# Mutational analysis of a nanobody designed against a DUF1871 family protein

The starting design was a nanobody (VHH) that lay across helices and loops of its target, a DUF1871 family protein, using all three complementarity-determining regions (CDRs) and part of its framework. All structures and binding effects described here were computed, not measured.

Target sequence: MSVNRGFKLFRNEIRCIINKYDPFHLTNYGAPEDEYDAEVDRVLSFLVNKKNDRPLYEQIKQVFFDSFGKDVLFCNYKKLAKELREVCKKYKY

Starting nanobody: QVQLVETGGGLVQPGGSLRLSCAASGFTISDVRSGWARQVPGKGLEWVSYIDEDGTPYYQDSVKGRFTISRDNAKSTVYLQMNSLKPEDTAVYYCATRYYDYDLGYYKMSWGQGTQVTVSS

Here is the predicted structure of the unmutated complex.
């Protein structure tokens, strides 16, 4: 099966936004840009499945808490979720 | 199963040195990225250094030239040599590693309990 080129572009935009918000101060502080890829893929899974009624920002926050076991007081998950939803509209997901 | 235990923290004067150790168990330490983060009370978590699978070290700008990360695969231990310590290096230092959780099907971060480093006159 061929890989969906539009999905690769979508994933890349999602990764860039997640790296911009940088919930654990890694990627803007010298860590590789793929540091959050495990979380990116988890977030992508529920962005495309859309079966959960919980607010998107809560789902994203939970992904990072599940992965890191710590919470970061200064990450604005509501703004992050809003930007990710705009990308979903752009790519019709 | 996956366990990280930090040692080597303490109180030192400015300009002093400390060596932190992180003993790892439950996984092969050379298969994953491992490193150190720190947290000043009441502040956010800050990445300090990590070492990747092939042994390449990476450092946050504020510690370059003063801190050295290394790994001893035979002892399953990651080290952070901290020289020329400054009061702003005061923090709890956490050892951290990514590991694959087969039950959950993805990589997640494992943390130690942390070790206090205090740089003060």
């Amino acid at each position: 099966m061929s890989v969906n080129r539009g999905f690769k572009l979508f994933r890349n935009e999602i990764r860039c936004i997640i790296n911009k918000y940088d919930p654990f101060h890694l990627t803007n502080y010298g860590a590789p840009e793929d540091e959050y890829d495990a979380e990116v893929d988890r977030v992508l899974s529920f962005l495309v499945n859309k079966k959960n009624d919980r607010p998107l920002y809560e789902q994203i926050k939970q992904v990072f808490f599940d992965s890191f076991g710590k919470d970061v007081l200064f990450c604005n998950y509501k703004k992050l979720a809003k930007e990710l939803r705009e990308v979903c509209k752009k790519y019709k997901y | 199963q996956v366990q990280l235990v930090e040692t080597g923290g303490g109180l030192v004067q400015p300009g002093g040195s400390l060596r932190l150790s992180c003993a790892a168990s439950g996984f092969t330490i050379s298969d994953v990225r491992s490193g150190w983060a720190r947290q000043v009370p009441g502040k956010g978590l800050e990445w300090v250094s990590y070492i990747d699978e092939d042994g390449t070290p990476y450092y946050q700008d504020s510690v370059k030239g003063r801190f050295t990360i290394s790994r001893d695969n035979a002892k399953s231990t990651v080290y952070l040599q901290m020289n020329s310590l400054k009061p702003e290096d005061t923090a709890v230092y956490y050892c951290a590693t990514r590991y694959y959780d087969y039950d959950l099907g993805y990589y997640k971060m494992s943390w130690g309990q942390g070790t206090q480093v205090t740089v003060s006159s």

Residues are numbered sequentially along each chain, not by an antibody convention. Binder Arg33 in CDR1 formed salt bridges with target Asp34 and Glu35, and binder Arg98 in CDR3 did so with target Glu35 and Glu39. The binder's Leu45, Trp47 and Tyr50 covered the target stretch from Phe24 to Pro32. Binder Tyr106 met target Arg42, while binder Lys108, Met109 and Trp111 hydrogen-bonded to the target backbone from Asp66 to Phe68.

A script made each candidate by mutating the incumbent, the best design at that point.

## R33E, Y50W, R98V and Y106E

What R33E, Y50W, R98V and Y106E did to predicted binding was weaken it, and the starting design was retained. The candidate could not be placed reliably on the target. It lacked the arginines that had paired with target Asp34, Glu35 and Glu39, and R33E put a negative charge opposite that acidic patch. Poorer charge complementarity was a plausible cause, though inseparable from the loss of the two binder tyrosines.

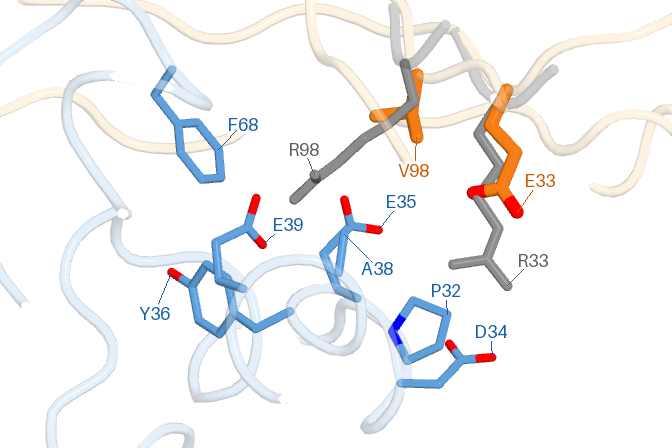
R98V and R33E laid onto the earlier pose near target Asp34, Glu35 and Glu39, with old side chains gray, new ones orange and target residues blue. Throughout, dashed lines are the polar contacts of just the one model drawn; the text counts only contacts that most of the models share.

## Y106W

Consider Y106W, which tended to worsen modelled binding and was discarded. Binder Tyr106 had rested against target Arg42 and hydrogen-bonded to it, whereas the tryptophan variant gave no dependable pose. The larger ring, which has no hydroxyl, may have been unable to reproduce that arrangement.

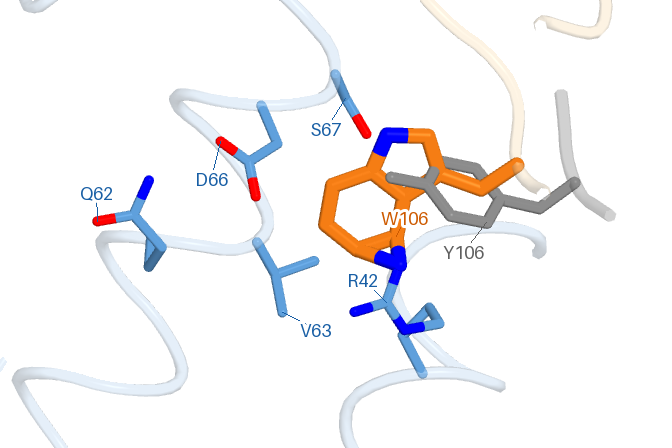
Y106W with target Arg42, Asp66 and Ser67.

## D52L

In the calculations, D52L appeared to boost binding, and it entered the incumbent. Binder Asp52 in CDR2 had made no lasting contact, and leucine only grazed target Pro32. Nearby, however, binder Tyr50 gained packing and a hydrogen bond with target Glu35. Removing a carboxylate near an acidic surface may have let CDR2 settle more favorably.

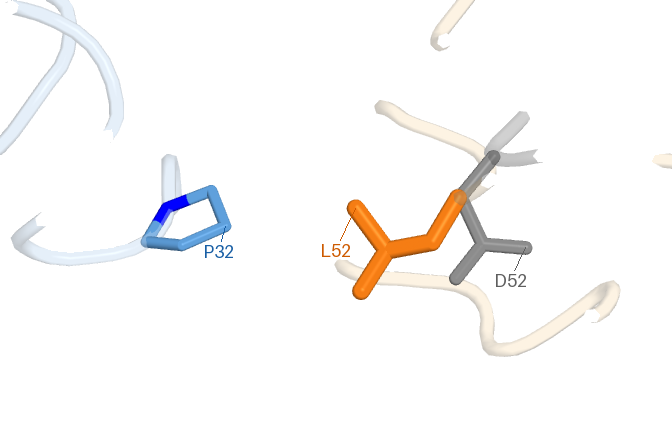
D52L beside target Pro32.

## L52V and R98L

If tested, L52V with R98L would be expected to fall far behind the incumbent, so neither was kept. Binder Arg98 had bridged target Glu35 and Glu39, bonded to the Glu35 backbone and leaned on target Phe68. Leucine offers none of that polar chemistry, which might explain why no credible pose emerged, although the shorter side chain at binder position 52 could have contributed.

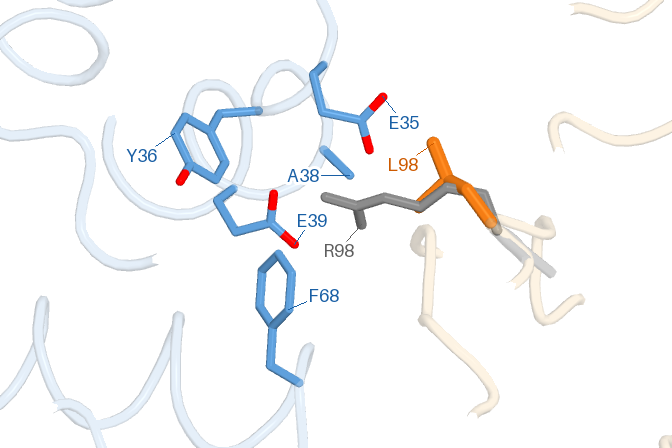
R98L laid onto the earlier pose near target Glu35, Glu39 and Phe68.

## Y50H

The predicted effect of Y50H was to weaken binding, and tyrosine stayed. Histidine in CDR2 lay against target Ala31 and Pro32 but gave up the packing and hydrogen bond with target Glu35, perhaps for lack of reach. Binder Leu45 also lost its backbone hydrogen bond to target His25, and added framework packing did not compensate.

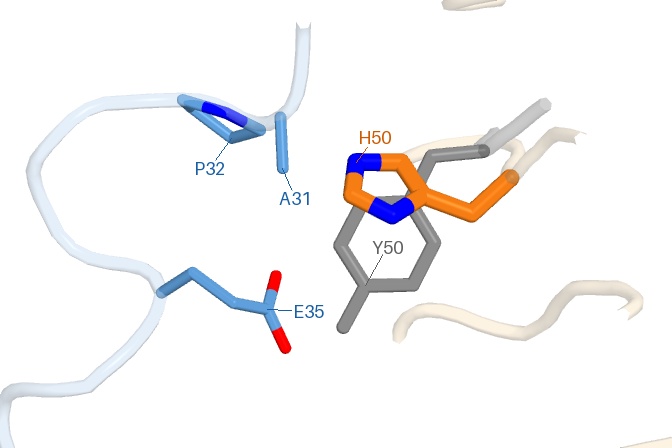
Y50H with target Ala31, Pro32 and Glu35.

## Y58R and Y107F

The pair Y58R and Y107F tended to leave computed binding alone and was not adopted. In CDR2, arginine exchanged tyrosine's packing against target Pro32 for a hydrogen bond to the backbone of target Gly30, possibly an even trade. In CDR3, phenylalanine skimmed target Ala38, Glu39 and Ser67 just as tyrosine had.

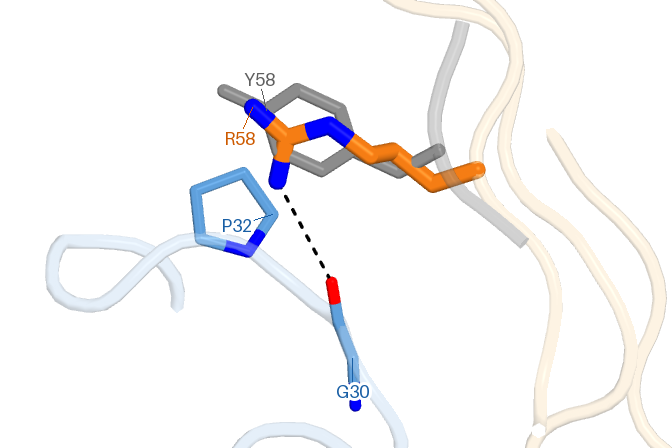
Y58R with target Gly30 and Pro32.

## D103S

According to the modelling, D103S appeared to be neutral, leaving the incumbent unchanged. Neither aspartate nor serine at this CDR3 position held a contact with the target. Removing a negative charge was evidently not enough by itself to help.

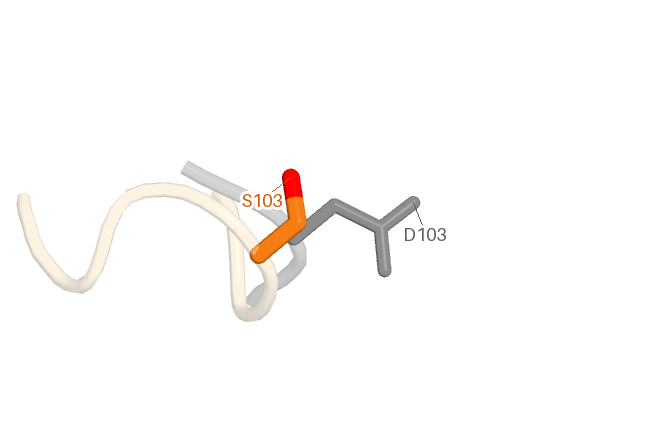
D103S, with no target residue close enough to be drawn.

## D54K, L104A, Y107P and M109F

A candidate carrying D54K, L104A, Y107P and M109F was predicted to come out ahead of the incumbent, and replaced it. In CDR3, Pro107 settled against target Ala38, which tyrosine had only brushed. Binder Phe109 preserved methionine's backbone hydrogen bond with target Ser67 and its packing against target Phe68, now between aromatic side chains. Binder positions 54 and 104 remained out of contact.

Elsewhere, binder Trp47 gained a hydrogen bond to the backbone of target Phe24, while binder Leu45, Tyr50 and Gln60 gave up contacts. A closer CDR3 fit or a more positive charge might have helped, but no single mutation could be credited.

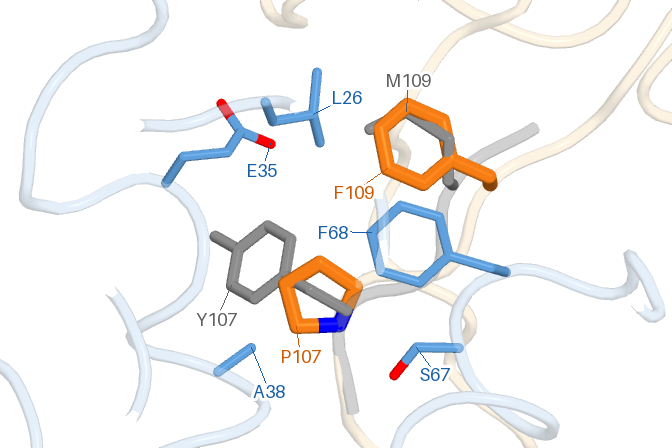
M109F and Y107P with target Ala38, Ser67 and Phe68.

## R33N and R98I

What R33N and R98I did to modelled binding was weaken it severely, and both were rejected. The binder arginines had supplied the salt bridges to target Asp34, Glu35 and Glu39, which neither asparagine nor isoleucine can form. No trustworthy pose was found, consistent with a role for those bridges in anchoring the nanobody.

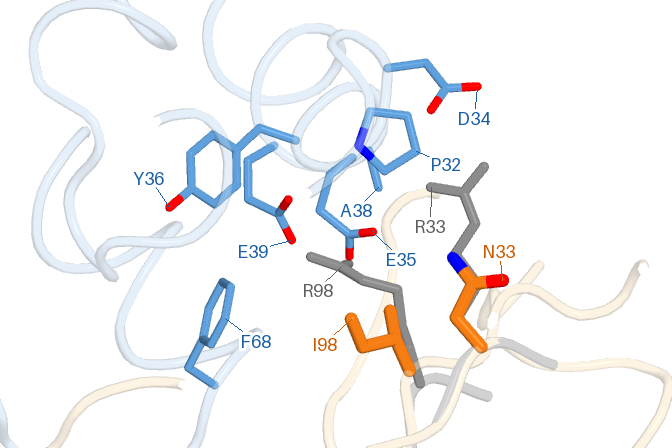
R98I and R33N laid onto the earlier pose near target Asp34, Glu35 and Glu39.

## Y50H in a new background

Consider Y50H once more, which tended to worsen predicted binding in this background too and was dropped. Histidine now packed against and hydrogen-bonded to target Tyr29, in place of tyrosine's contacts with target Ala31 and Glu35. The two histidine candidates found different partners but both lost Glu35, suggesting that this was the valuable interaction.

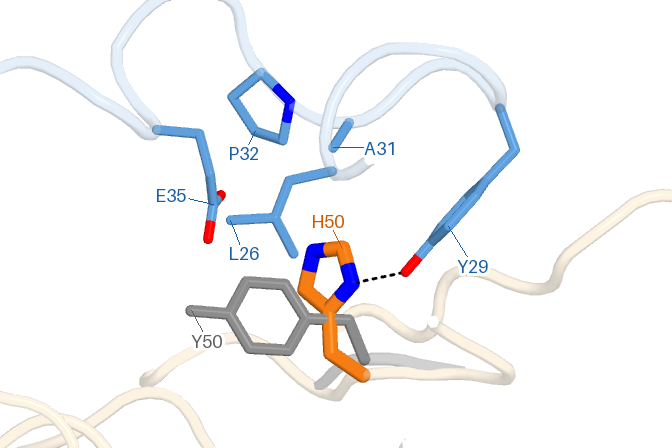
Y50H with target Tyr29, Ala31 and Glu35.

## P57T

By computation, P57T appeared to be neutral, and proline was retained. This CDR2 position had no persistent target contact before or after, and any added backbone flexibility seemed to matter little.

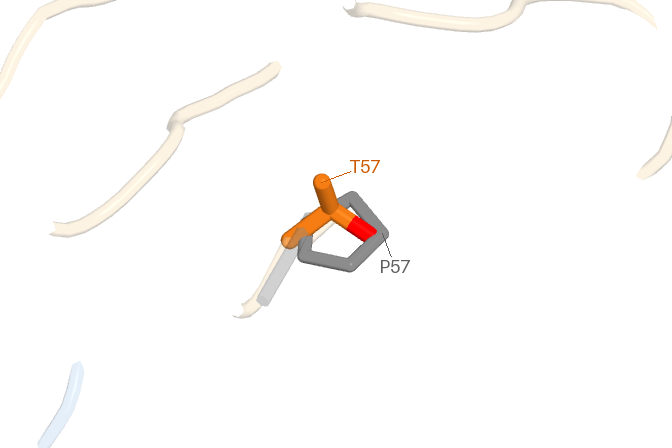
P57T, with no target residue near enough to be shown.

## Y58D and R98S

If tested, Y58D with R98S would be expected to trail the incumbent, which therefore stood. Binder Tyr58 had covered target Gly30 and Pro32, and binder Arg98 had paired with target Glu35 and Glu39. The candidate adopted a different pose, in which its Asp58 met target Asn76 and formed a salt bridge with target Lys79, while its Ser98 hydrogen-bonded to target His25. These new polar contacts apparently did not make up for the original arrangement.

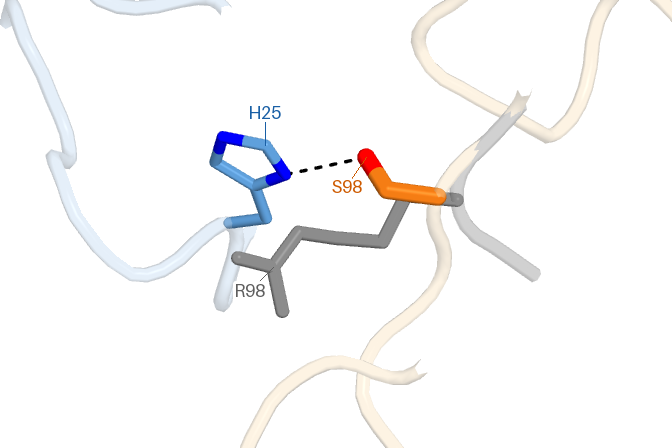
R98S near target His25, with the old binder laid onto the new pose.

## K108S and F109Y

The computed effect of K108S and F109Y was to weaken binding greatly, and neither was carried forward. Binder Ser108 rested against target Ser67, which lysine had scarcely reached. Binder Tyr109 kept the contacts with target Ser67 and Phe68 and added a hydrogen bond to target Glu35, while binder Tyr50 lost its packing against target Ala31. The contacts did not explain so large a decline, although burying a hydroxyl beside the already engaged Glu35 may have been costly.

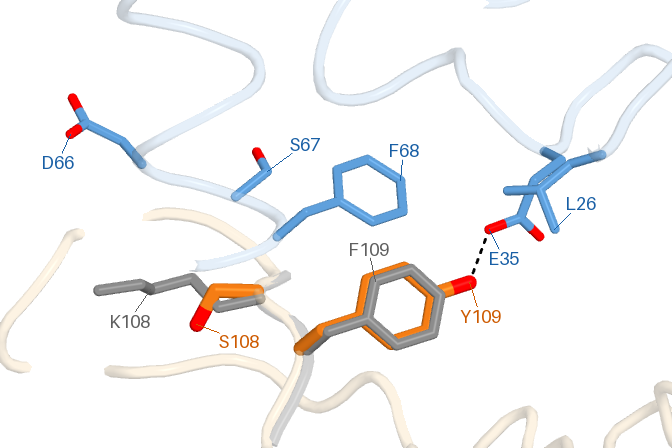
F109Y and K108S with target Glu35, Ser67 and Phe68.

## Y58D

Taken alone, Y58D tended to worsen modelled binding and was set aside. The tyrosine ring had lain over target Gly30 and Pro32, whereas aspartate made only glancing contact with Gly30. Binder Trp47 also lost its hydrogen bond to the backbone of target Phe24. A short, acidic side chain was probably a poor cover for this largely nonpolar loop.

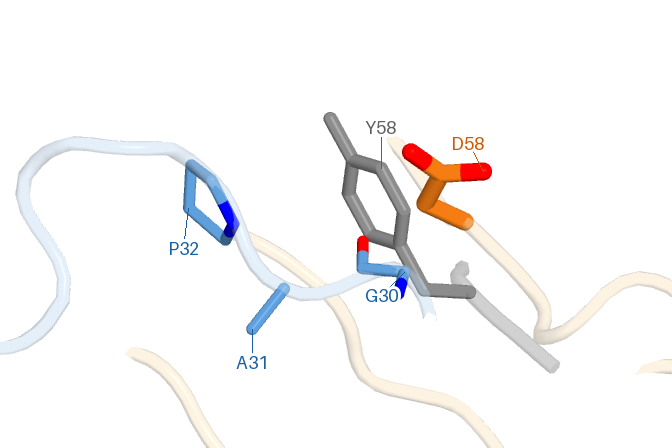
Y58D with target Gly30, Ala31 and Pro32.

## L52F

In the predictions, L52F appeared to compromise binding, so leucine remained. Phenylalanine extended leucine's packing against target Pro32 to target Ala31, but binder Tyr50 no longer packed against target Glu35. The bulkier ring may have gained its contact at the expense of a more useful one next door.

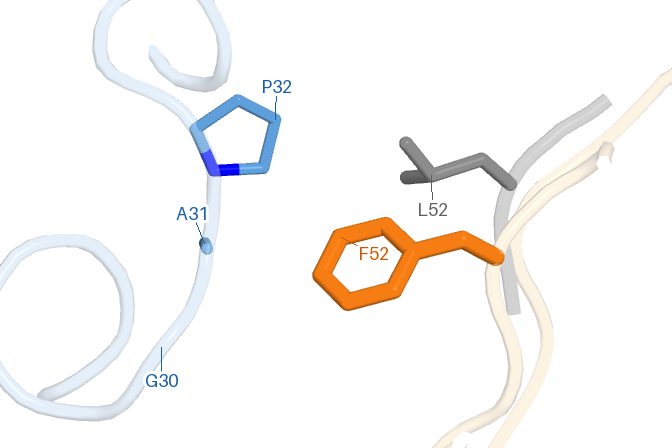
L52F with target Gly30, Ala31 and Pro32.

## Y58L and Y99H

Y58L together with Y99H was expected to come out ahead in a test, and this candidate became the incumbent. Binder Leu58 lay against target Gly30 and Ala31, where tyrosine had covered Gly30 and Pro32, and made a backbone hydrogen bond to target Tyr29. That tyrosine also gained packing from binder Trp47 and a backbone hydrogen bond from binder Val48, while binder Arg33 came to rest on target Pro32.

Position 99 in CDR3 stayed out of contact. A snugger fit around the target loop was thus a reasonable explanation, though the two mutations were never separated.

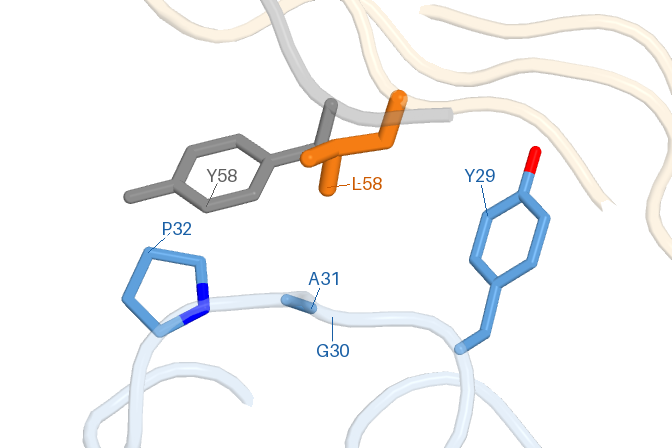
Y58L with target Tyr29, Gly30, Ala31 and Pro32.

## Y50F, L52I, Y59H and P107F

What Y50F, L52I, Y59H and P107F did to predicted binding was weaken it sharply, and the incumbent was kept. Lacking the hydroxyl, binder Phe50 lost the hydrogen bond to target Glu35, along with tyrosine's packing, and like binder Ile52 it merely grazed target Pro32. Binder His59 lost a faint contact with target Tyr29, and binder Phe107 only skimmed target Ala38, where proline had packed. Backbone hydrogen bonds from binder positions 48, 49, 50 and 58 to target Tyr29 also disappeared, suggesting a general loosening around CDR2 that could not be assigned to one mutation.

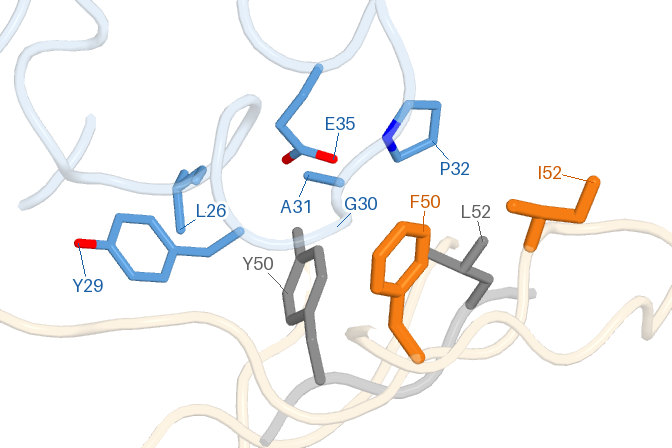
Y50F and L52I with target Tyr29, Pro32 and Glu35.

## V32K

Consider V32K, which tended to improve computed binding and was adopted. Neither valine nor lysine at this CDR1 position engaged the target steadily. Elsewhere, binder Leu45 and Trp47 gained packing against target Phe68, and binder Phe109 against target Phe24. The effect seemed indirect, perhaps arising from longer-range attraction to the acidic patch or a small shift in how the nanobody sat.

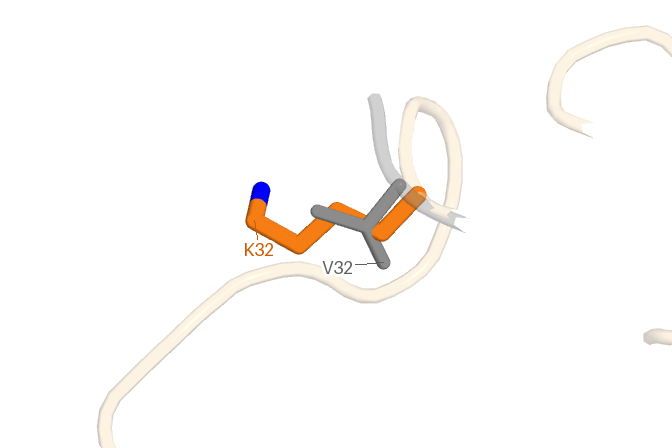
V32K, with no target residue close enough to be drawn.

## The resulting design

The best design carried V32K, D52L, D54K, Y58L, Y99H, L104A, Y107P and M109F. It was predicted to bind far better than the starting nanobody, and its interface was modelled with confidence.

Final sequence: QVQLVETGGGLVQPGGSLRLSCAASGFTISDKRSGWARQVPGKGLEWVSYILEKGTPLYQDSVKGRFTISRDNAKSTVYLQMNSLKPEDTAVYYCATRHYDYDAGYPKFSWGQGTQVTVSS

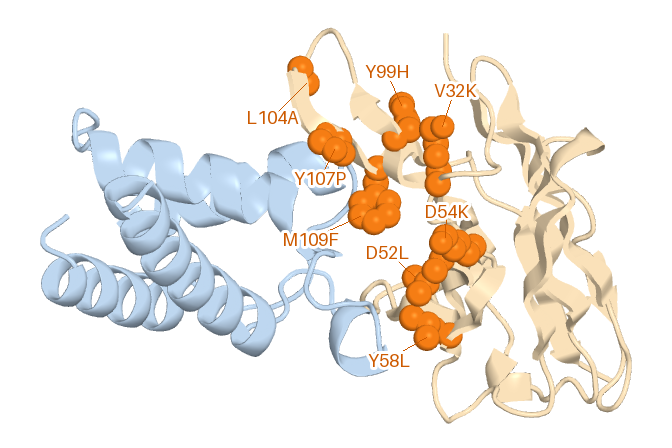
The whole final complex, with the target pale blue, the binder pale orange and side chains that differ from the start as orange spheres.

## What the target favored in a binder

The predictions favored arginines at binder positions 33 and 98, facing target Asp34, Glu35 and Glu39. Every candidate that replaced either fared worse, although always alongside other mutations. Single mutations supported tyrosine at binder position 50, hydrogen-bonding to target Glu35, and at position 106, against target Arg42.

Around these polar contacts, the models preferred nonpolar side chains of suitable size. Leucines at binder positions 52 and 58 fitted the target loop from Gly30 to Pro32, and binder Pro107 sat against target Ala38. Binder Leu45, Trp47, Phe109 and Trp111 gathered around target Phe68, with Trp47 and Phe109 also reaching target Phe24 and Leu26.

The predictions argued against histidine at binder position 50, phenylalanine at 52, aspartate at 58, tryptophan at 106, and K108S combined with F109Y. Shifts toward positive charge accompanied several gains but were neutral elsewhere. Above all, the predictions favored leaving the interactions around target Glu35 intact, since new contacts acquired at their expense did not repay the loss.